Designing a nanobody against a phage tail tape measure chaperone

The target is a tail tape measure chaperone protein from Caudoviricetes, the tailed bacteriophages. The binder is a nanobody, a single antibody domain with three binding loops, CDR1, CDR2 and CDR3.

Target sequence: MKKQTKSFSIDLIIDGKKRKFTKKGVKVKTMRSILKYYRDMEEMTEAMARGEKVDDLAVLDSMIVLLVEIFEMPEVTFEAIENSIELEDISTILENILGTIMGVDESKEA

Starting nanobody: QWQLVESGGGLVQAGGSLRLSCTASGFNFGFLTMGWYRQTAGNEREWVAFITGDGKTTYADSVKGRFTISRDNAKNTVYLQMNSLKPEDTAVYYCAAKYQWTLSLSWGQGTPVTVSS

Computed backbone of the complex, before any changes:
């Protein structure tokens, strides 16, 4: 099923002011990065299931790097994300953006 | 609001078989990795099996060759076929679900399985 691509956004604090950055769609290169991220998350899920320790810093860094790549904007940097987004929020922000890119609107219906 | 509802637990003799079911609602089932964990009193939950949205399966070493996980996407249901059951398989079995892009699991309420010698 083909649908029109929805936009997604991130709010960052730049020079003390909240700024919203909005994008529509991603390039094939970025989709490859998203799919690699999914594979990494499934591998970590399996590792955690076996009782292995997950490298929390590596997980955090991978989320930030992926966000930077998704937006491809000079203002959306690793540092800007680190300084703007609370630790408890970053996973949810990324998940919502990925859901929009992948067309997972149906997952929110009750 | 999502829900996971298990069924099919019960009492069975060693060497017997049992099939567990878990129905997921409130999710986009095609993106879910579904799984089973089990827990005995006083112990942490132990992973049993996972099945991804596209059907890749993985199993704990203790159940390989005896248990089979499968899914029916039309019914939003995952199954655990448990064959050649042993008393050591006695536990409360929990359905687990996650989207492929997160590490956080959602849990069912559990269904008890007792394997008598």
């Amino acid at each position: 099923m083909k649908k029109q691509t929805k936009s997604f956004s991130i709010d960052l604090i730049i020079d003390g002011k909240k700024r919203k950055f909005t994008k529509k769609g991603v390039k094939v290169k970025t989709m490859r990065s998203i799919l690699k991220y999914y594979r990494d998350m499934e591998e970590m899920t399996e590792a955690m299931a076996r009782g292995e320790k997950v490298d929390d810093l590596a997980v955090l860094d991978s989320m930030i790097v992926l966000l930077v790549e998704i937006f491809e904007m000079p203002e959306v940097t690793f540092e800007a994300i680190e300084n703007s987004i609370e630790l408890e929020d970053i996973s949810t922000i990324l998940e919502n953006i990925l859901g929009t890119i992948m067309g997972v609107d149906e997952s929110k219906e009750a | 609001q999502w829900q996971l509802v298990e069924s099919g637990g019960g009492l069975v003799q060693a060497g017997g078989s049992l099939r567990l079911s878990c129905t997921a609602s409130g999710f986009n089932f095609g993106f879910l990795t579904m799984g089973w964990y089990r827990q005995t009193a006083g112990n942490e939950r132990e992973w049993v099996a996972f099945i991804t949205g596209d059907g890749k399966t993985t199993y704990a070493d203790s159940v390989k060759g005896r248990f089979t996980i499968s899914r029916d996407n039309a019914k939003n249901t995952v199954y655990l076929q448990m064959n050649s059951l042993k008393p050591e398989d006695t536990a409360v079995y929990y359905c687990a679900a996650k989207y492929q892009w997160t590490l956080s699991l959602s849990w069912g309420q559990g269904t008890p399985v007792t394997v008598s010698s």

Residues are numbered sequentially along each chain, not by an antibody scheme. The site on the target is largely helical, mixing nonpolar side chains such as those of M41 and M44 with acidic ones such as those of E42, E46 and E95. It extends into loops near the ends of the chain.

All the structures and outcomes here are predictions from a structural model, plausible but untested by experiment. Each variant is made from the baseline, the best design so far, and compared with it.

Q: What does G26→M + F50→V do? The binder's G26, in CDR1, has no lasting contact with the target, while its F50, in CDR2, rests against target T45 and A49.

A: Predicted affinity falls sharply, and the model cannot place the binder reliably. Valine may be too short to cover the helix as the aromatic ring does, but the loss of a flexible glycine could also matter, and the two effects cannot be separated.

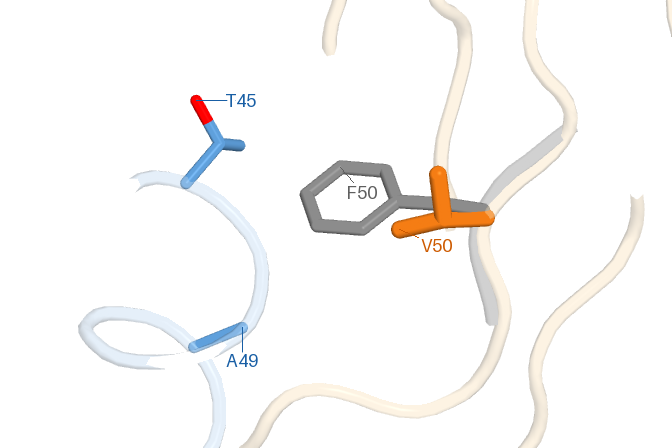
F50→V overlaid on the baseline pose, with the old side chain gray, the new one orange, and target T45 and A49 blue. Dashes in these pictures mark polar contacts in a single prediction; some don't hold up in repeat predictions, and the text doesn't count them.

Q: How does Q100→I fare? This CDR3 glutamine lies against target Y38 and E42.

A: The variant ranks far lower, with no dependable binding pose. Isoleucine replaces a flexible amide with a branched hydrocarbon, but the contacts do not explain why that costs so much on this baseline.

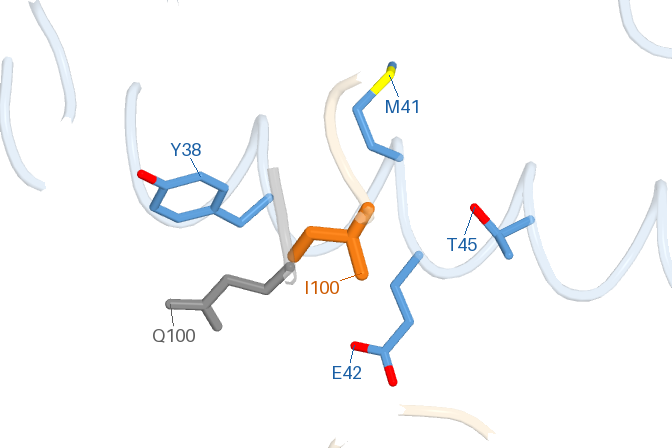
Q100→I beside target Y38, M41, E42 and T45.

Q: What about T33→N, at a CDR1 threonine that hydrogen bonds to target E42?

A: Predicted binding is much weaker, and the binder's placement becomes uncertain. Asparagine can also donate a hydrogen bond, so the trouble probably lies in its different reach and shape.

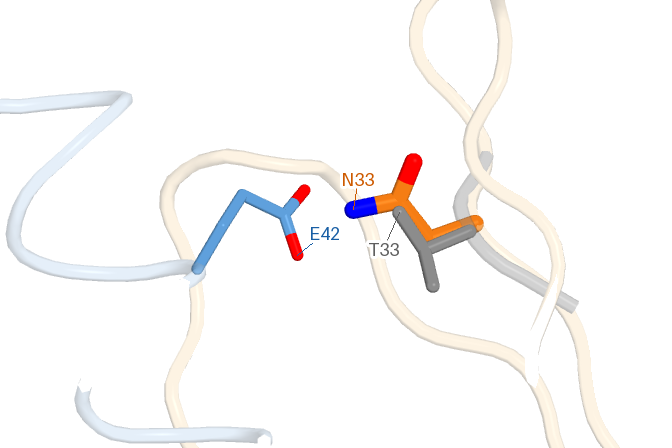
T33→N overlaid on the baseline pose, near target E42.

Q: The binder's Y99, in CDR3, only grazes target S107. What happens with Y99→N?

A: Predicted affinity falls steeply, and no clear pose emerges. So light a contact hardly accounts for this. The ring may instead help hold CDR3 in shape.

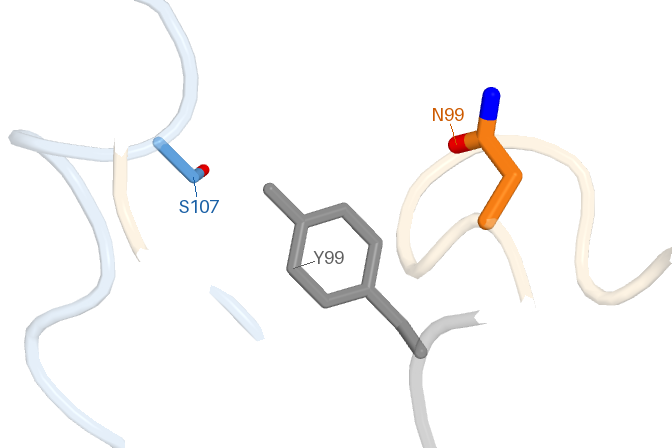
Y99→N overlaid on the baseline pose, near target S107.

Q: What comes of G30→D + T102→S? The binder's G30, in CDR1, makes no regular target contact, and its T102, in CDR3, hydrogen bonds to target E95.

A: This variant ranks higher, and both substitutions enter the baseline. S102 keeps the hydrogen bond, D30 finds no consistent partner, and binder L103 loses contact with target T45. Serine preserves the hydroxyl that suits a glutamate, but the contacts do not explain the gain, and neither substitution can be credited alone.

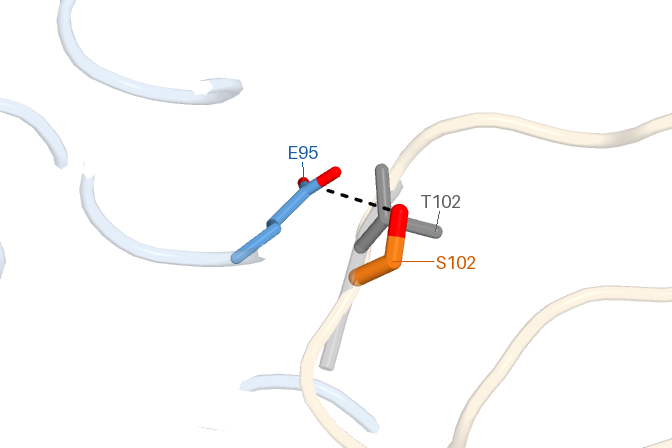
T102→S beside target E95.

Q: In CDR3, K98 forms a salt bridge with target E42, and both touches and hydrogen bonds to target T45. How does K98→R compare?

A: It ranks far lower, and the model settles on no convincing complex. The charge is unchanged, which suggests that arginine's longer reach and broad tip fit poorly where lysine serves both partners.

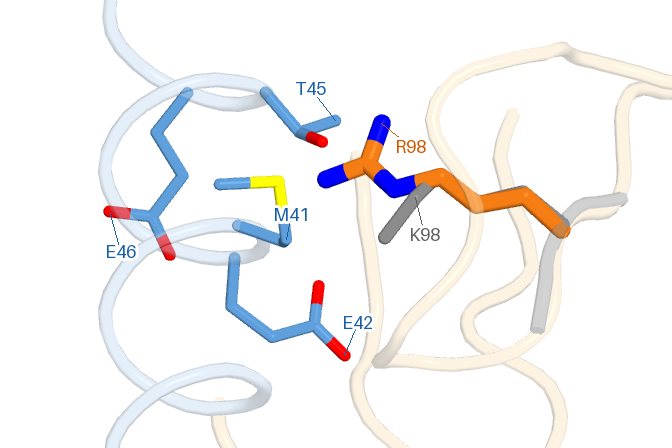
K98→R overlaid on the baseline pose, with target M41, E42, T45 and E46.

Q: What does Q100→W do to the binder, where glutamine meets target Y38 and E42?

A: Predicted binding is far weaker, without a trustworthy pose. Tryptophan's rigid double ring may be too bulky for the space beside this helix.

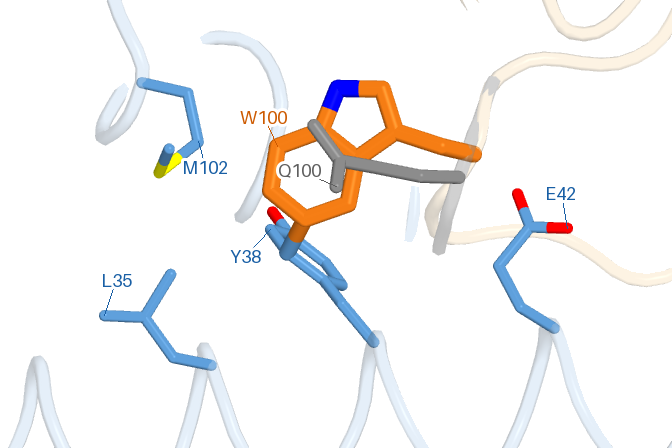
Q100→W among target L35, Y38, E42 and M102.

Q: L103, in CDR3, nestles against target M41, M44, M48 and V59. What follows from L103→R?

A: Predicted affinity falls a long way, and the binding arrangement is left unresolved. The likely cause is a charge placed in a hydrophobic patch, where it would have to shed water for little return.

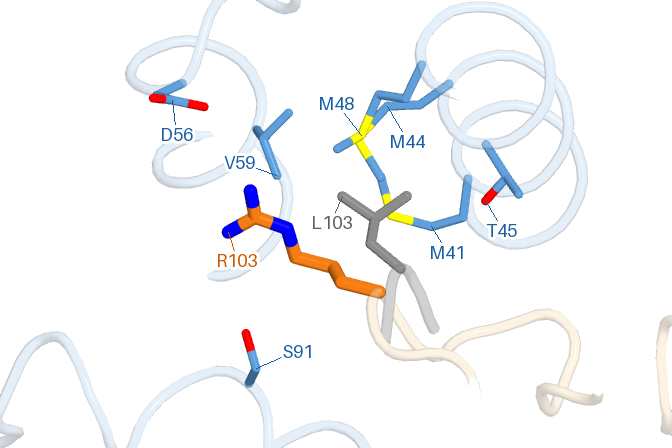
L103→R with nearby target residues, including M41, M44, M48 and V59.

Q: How does N28→S turn out? This CDR1 asparagine leans on V104 in a target loop.

A: The variant ranks much lower and cannot be positioned with confidence. Serine is still polar, but it may be too short to engage the loop.

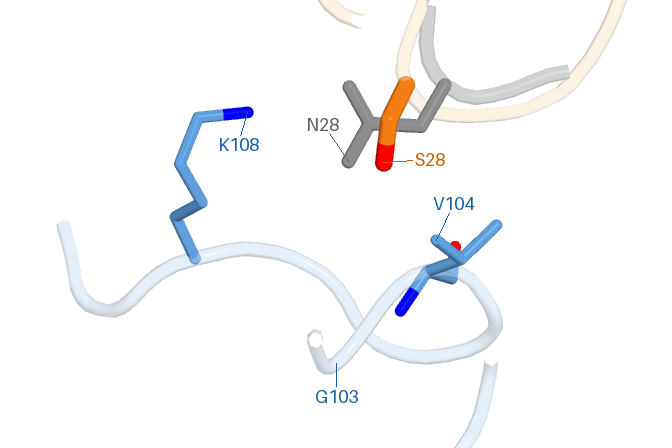
N28→S overlaid on the baseline pose, with target G103, V104 and K108.

Q: And N28→D, replacing the same binder asparagine next to target V104?

A: Predicted binding is stronger, and D28 joins the baseline. It forms a salt bridge with target K2 and a hydrogen bond to the backbone of target D105. Aspartate has nearly the shape of asparagine, so the gain probably comes from adding a negative charge within reach of a lysine and a backbone NH.

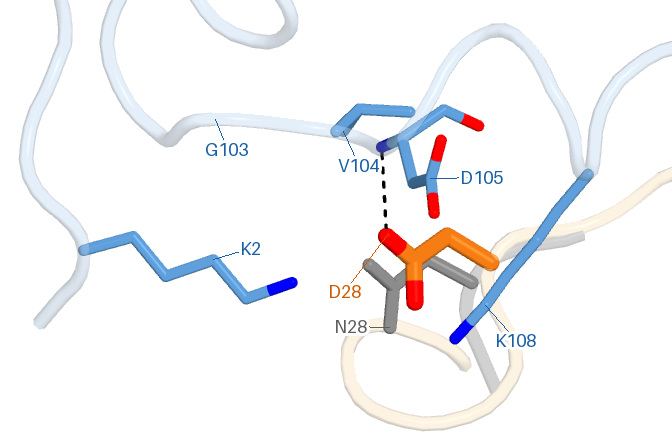
N28→D among target K2, G103, V104, D105 and K108.

Q: With binder D28 now paired with target K2 and the D105 backbone, what does D28→W do?

A: Predicted affinity falls heavily. The tryptophan lies against target V104, but the polar links are gone. Elsewhere, binder L103 picks up contact with target M48, while binder W101 loses target G99 and M102. Nonpolar bulk seems a poor trade for the aspartate's interactions.

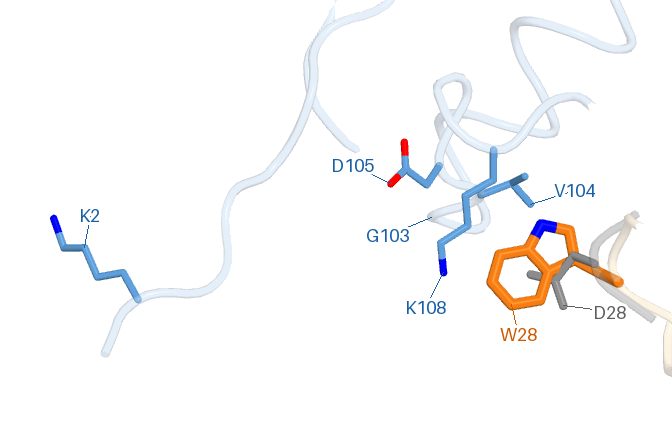
D28→W among target K2, G103, V104, D105 and K108.

Q: What is the effect of T33→V, at the binder threonine that hydrogen bonds to target E42?

A: Predicted binding is much weaker, and the pose is uncertain. Valine closely matches threonine in shape but has a methyl in place of the hydroxyl, which points to the hydrogen bond as the important feature.

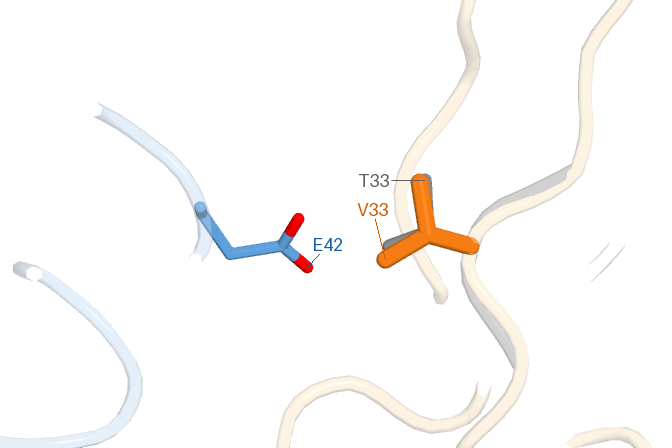
T33→V overlaid on the baseline pose, near target E42.

Q: How about T33→H, at that same binder contact with target E42?

A: It ranks far lower, again without a reliable complex. Histidine can hydrogen bond, but its ring needs more room. Together with the asparagine and valine variants, this suggests that both small size and a hydroxyl matter here.

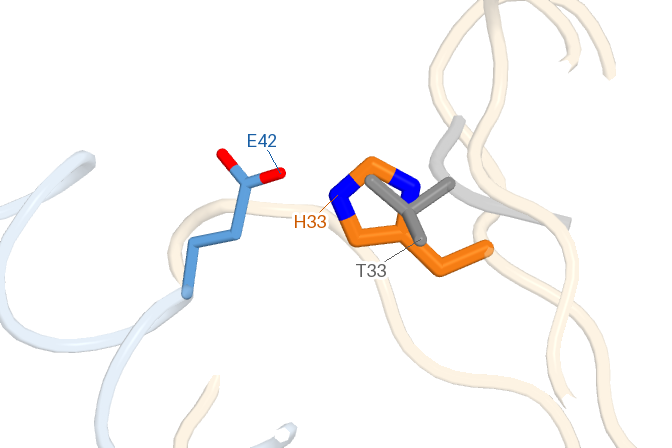
T33→H beside target E42.

Q: W101, in CDR3, spreads across target Y38, E95, L98, G99, M102 and V104. What happens with W101→I?

A: Predicted affinity falls sharply, and the model finds no firm placement. Isoleucine is hydrophobic too, but it probably cannot span the surface covered by a broad, flat ring.

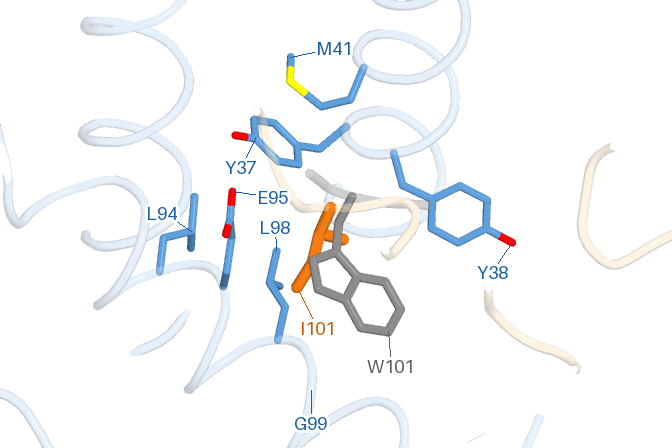
W101→I overlaid on the baseline pose, with target residues including Y38, E95, L98 and G99.

Q: What comes of D28→G, at the CDR1 aspartate linked to target K2 and the D105 backbone?

A: The variant ranks much lower, with no well-defined pose. Glycine has no side chain to make those links, and it may loosen CDR1 as well.

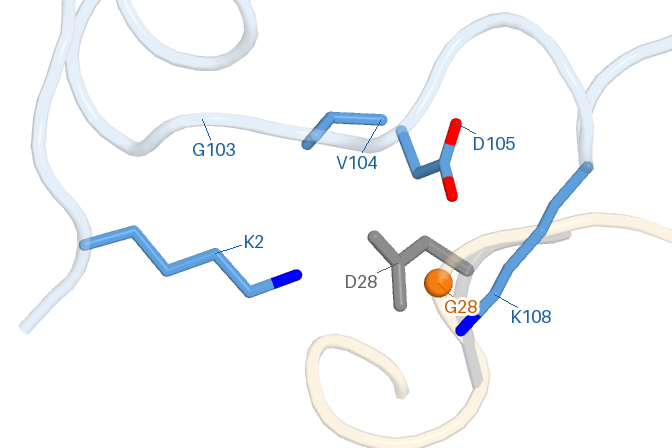
D28→G overlaid on the baseline pose, with target K2, G103, V104, D105 and K108.

Q: How does Q100→I fare on the current baseline, where binder Q100 still touches target Y38 and E42?

A: Predicted affinity rises, and I100 is carried forward. It keeps the same partners, while binder N76 gains contact with target A110, and binder L103 with target M48. Isoleucine plausibly fits well against the tyrosine ring and the glutamate's hydrocarbon stem.

The same substitution ranks far lower on the starting design, which lacks D28, D30 and S102. Those residues may steady the complex enough for isoleucine to help, though the variants do not show which of them matters.

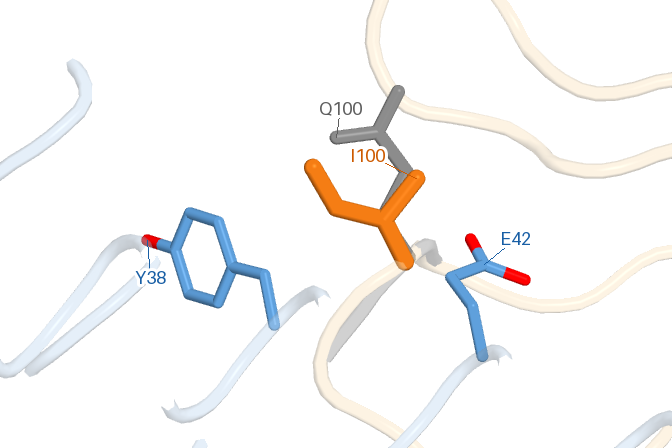
Q100→I beside target Y38 and E42.

Q: In CDR2, K56 forms a salt bridge with target E46. What does K56→R do?

A: Predicted binding is stronger, and R56 is kept. The salt bridge persists, and binder F50 now touches target E46 too. Farther away, binder F27 gains a backbone hydrogen bond with target K108, and binder Y99 switches its hydrogen bond from target E106 to E109. Binder D28 and N76 lose their packing against target D105 and A110, respectively. Arginine's broad charged tip may meet the glutamate more favorably, but these other shifts leave the cause uncertain.

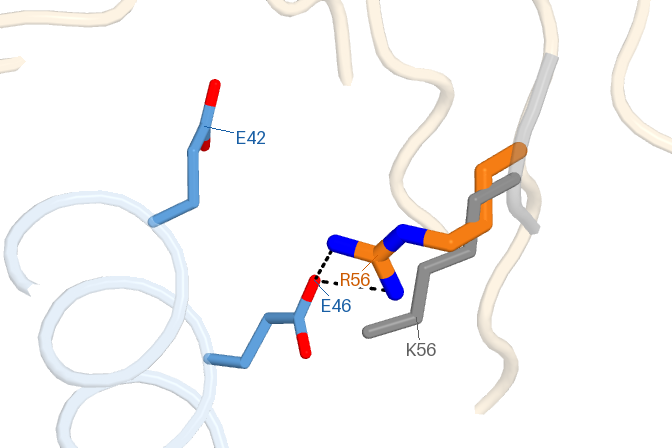
K56→R beside target E42 and E46.

The best design overall carries N28→D + G30→D + K56→R + Q100→I + T102→S. It ranks far higher than the start, and its interface is predicted with confidence.

Final nanobody: QWQLVESGGGLVQAGGSLRLSCTASGFDFDFLTMGWYRQTAGNEREWVAFITGDGRTTYADSVKGRFTISRDNAKNTVYLQMNSLKPEDTAVYYCAAKYIWSLSLSWGQGTPVTVSS

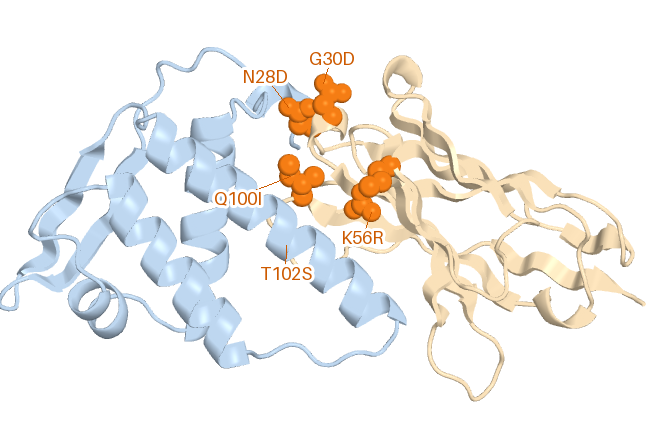
The whole final complex, with the target pale blue, the binder pale orange, and side chains that differ from the start as orange spheres.

The predictions favor a binder whose CDR3 covers the target's helices with well-fitted hydrophobic side chains. That means a broad tryptophan at binder position 101, against target Y38 and the stretch from E95 to V104, and a leucine at 103, against target M41, M44 and V59. Isoleucine suits binder position 100, though its benefit appears only in the design that also has D28, D30 and S102.

Around this core, the target's glutamates call for well-placed polar partners: binder T33 and K98 for target E42, binder R56 for target E46, and a small hydroxyl side chain at binder position 102 for target E95. At binder position 28, aspartate is favored. It hydrogen bonds to the target's D105 backbone and pairs with a target lysine, K2 at first and K108 in the final model. The binder's Y99 is also worth keeping, as is probably F50, although that ring is never changed alone.

The predictions argue against a positive charge at binder position 103, a smaller side chain at 101, tryptophan at 100, losing the threonine at 33, and very small or bulky neutral residues at 28. Even conservative substitutions depend on their surroundings: lysine to arginine raises predicted affinity at binder position 56 and sharply lowers it at 98.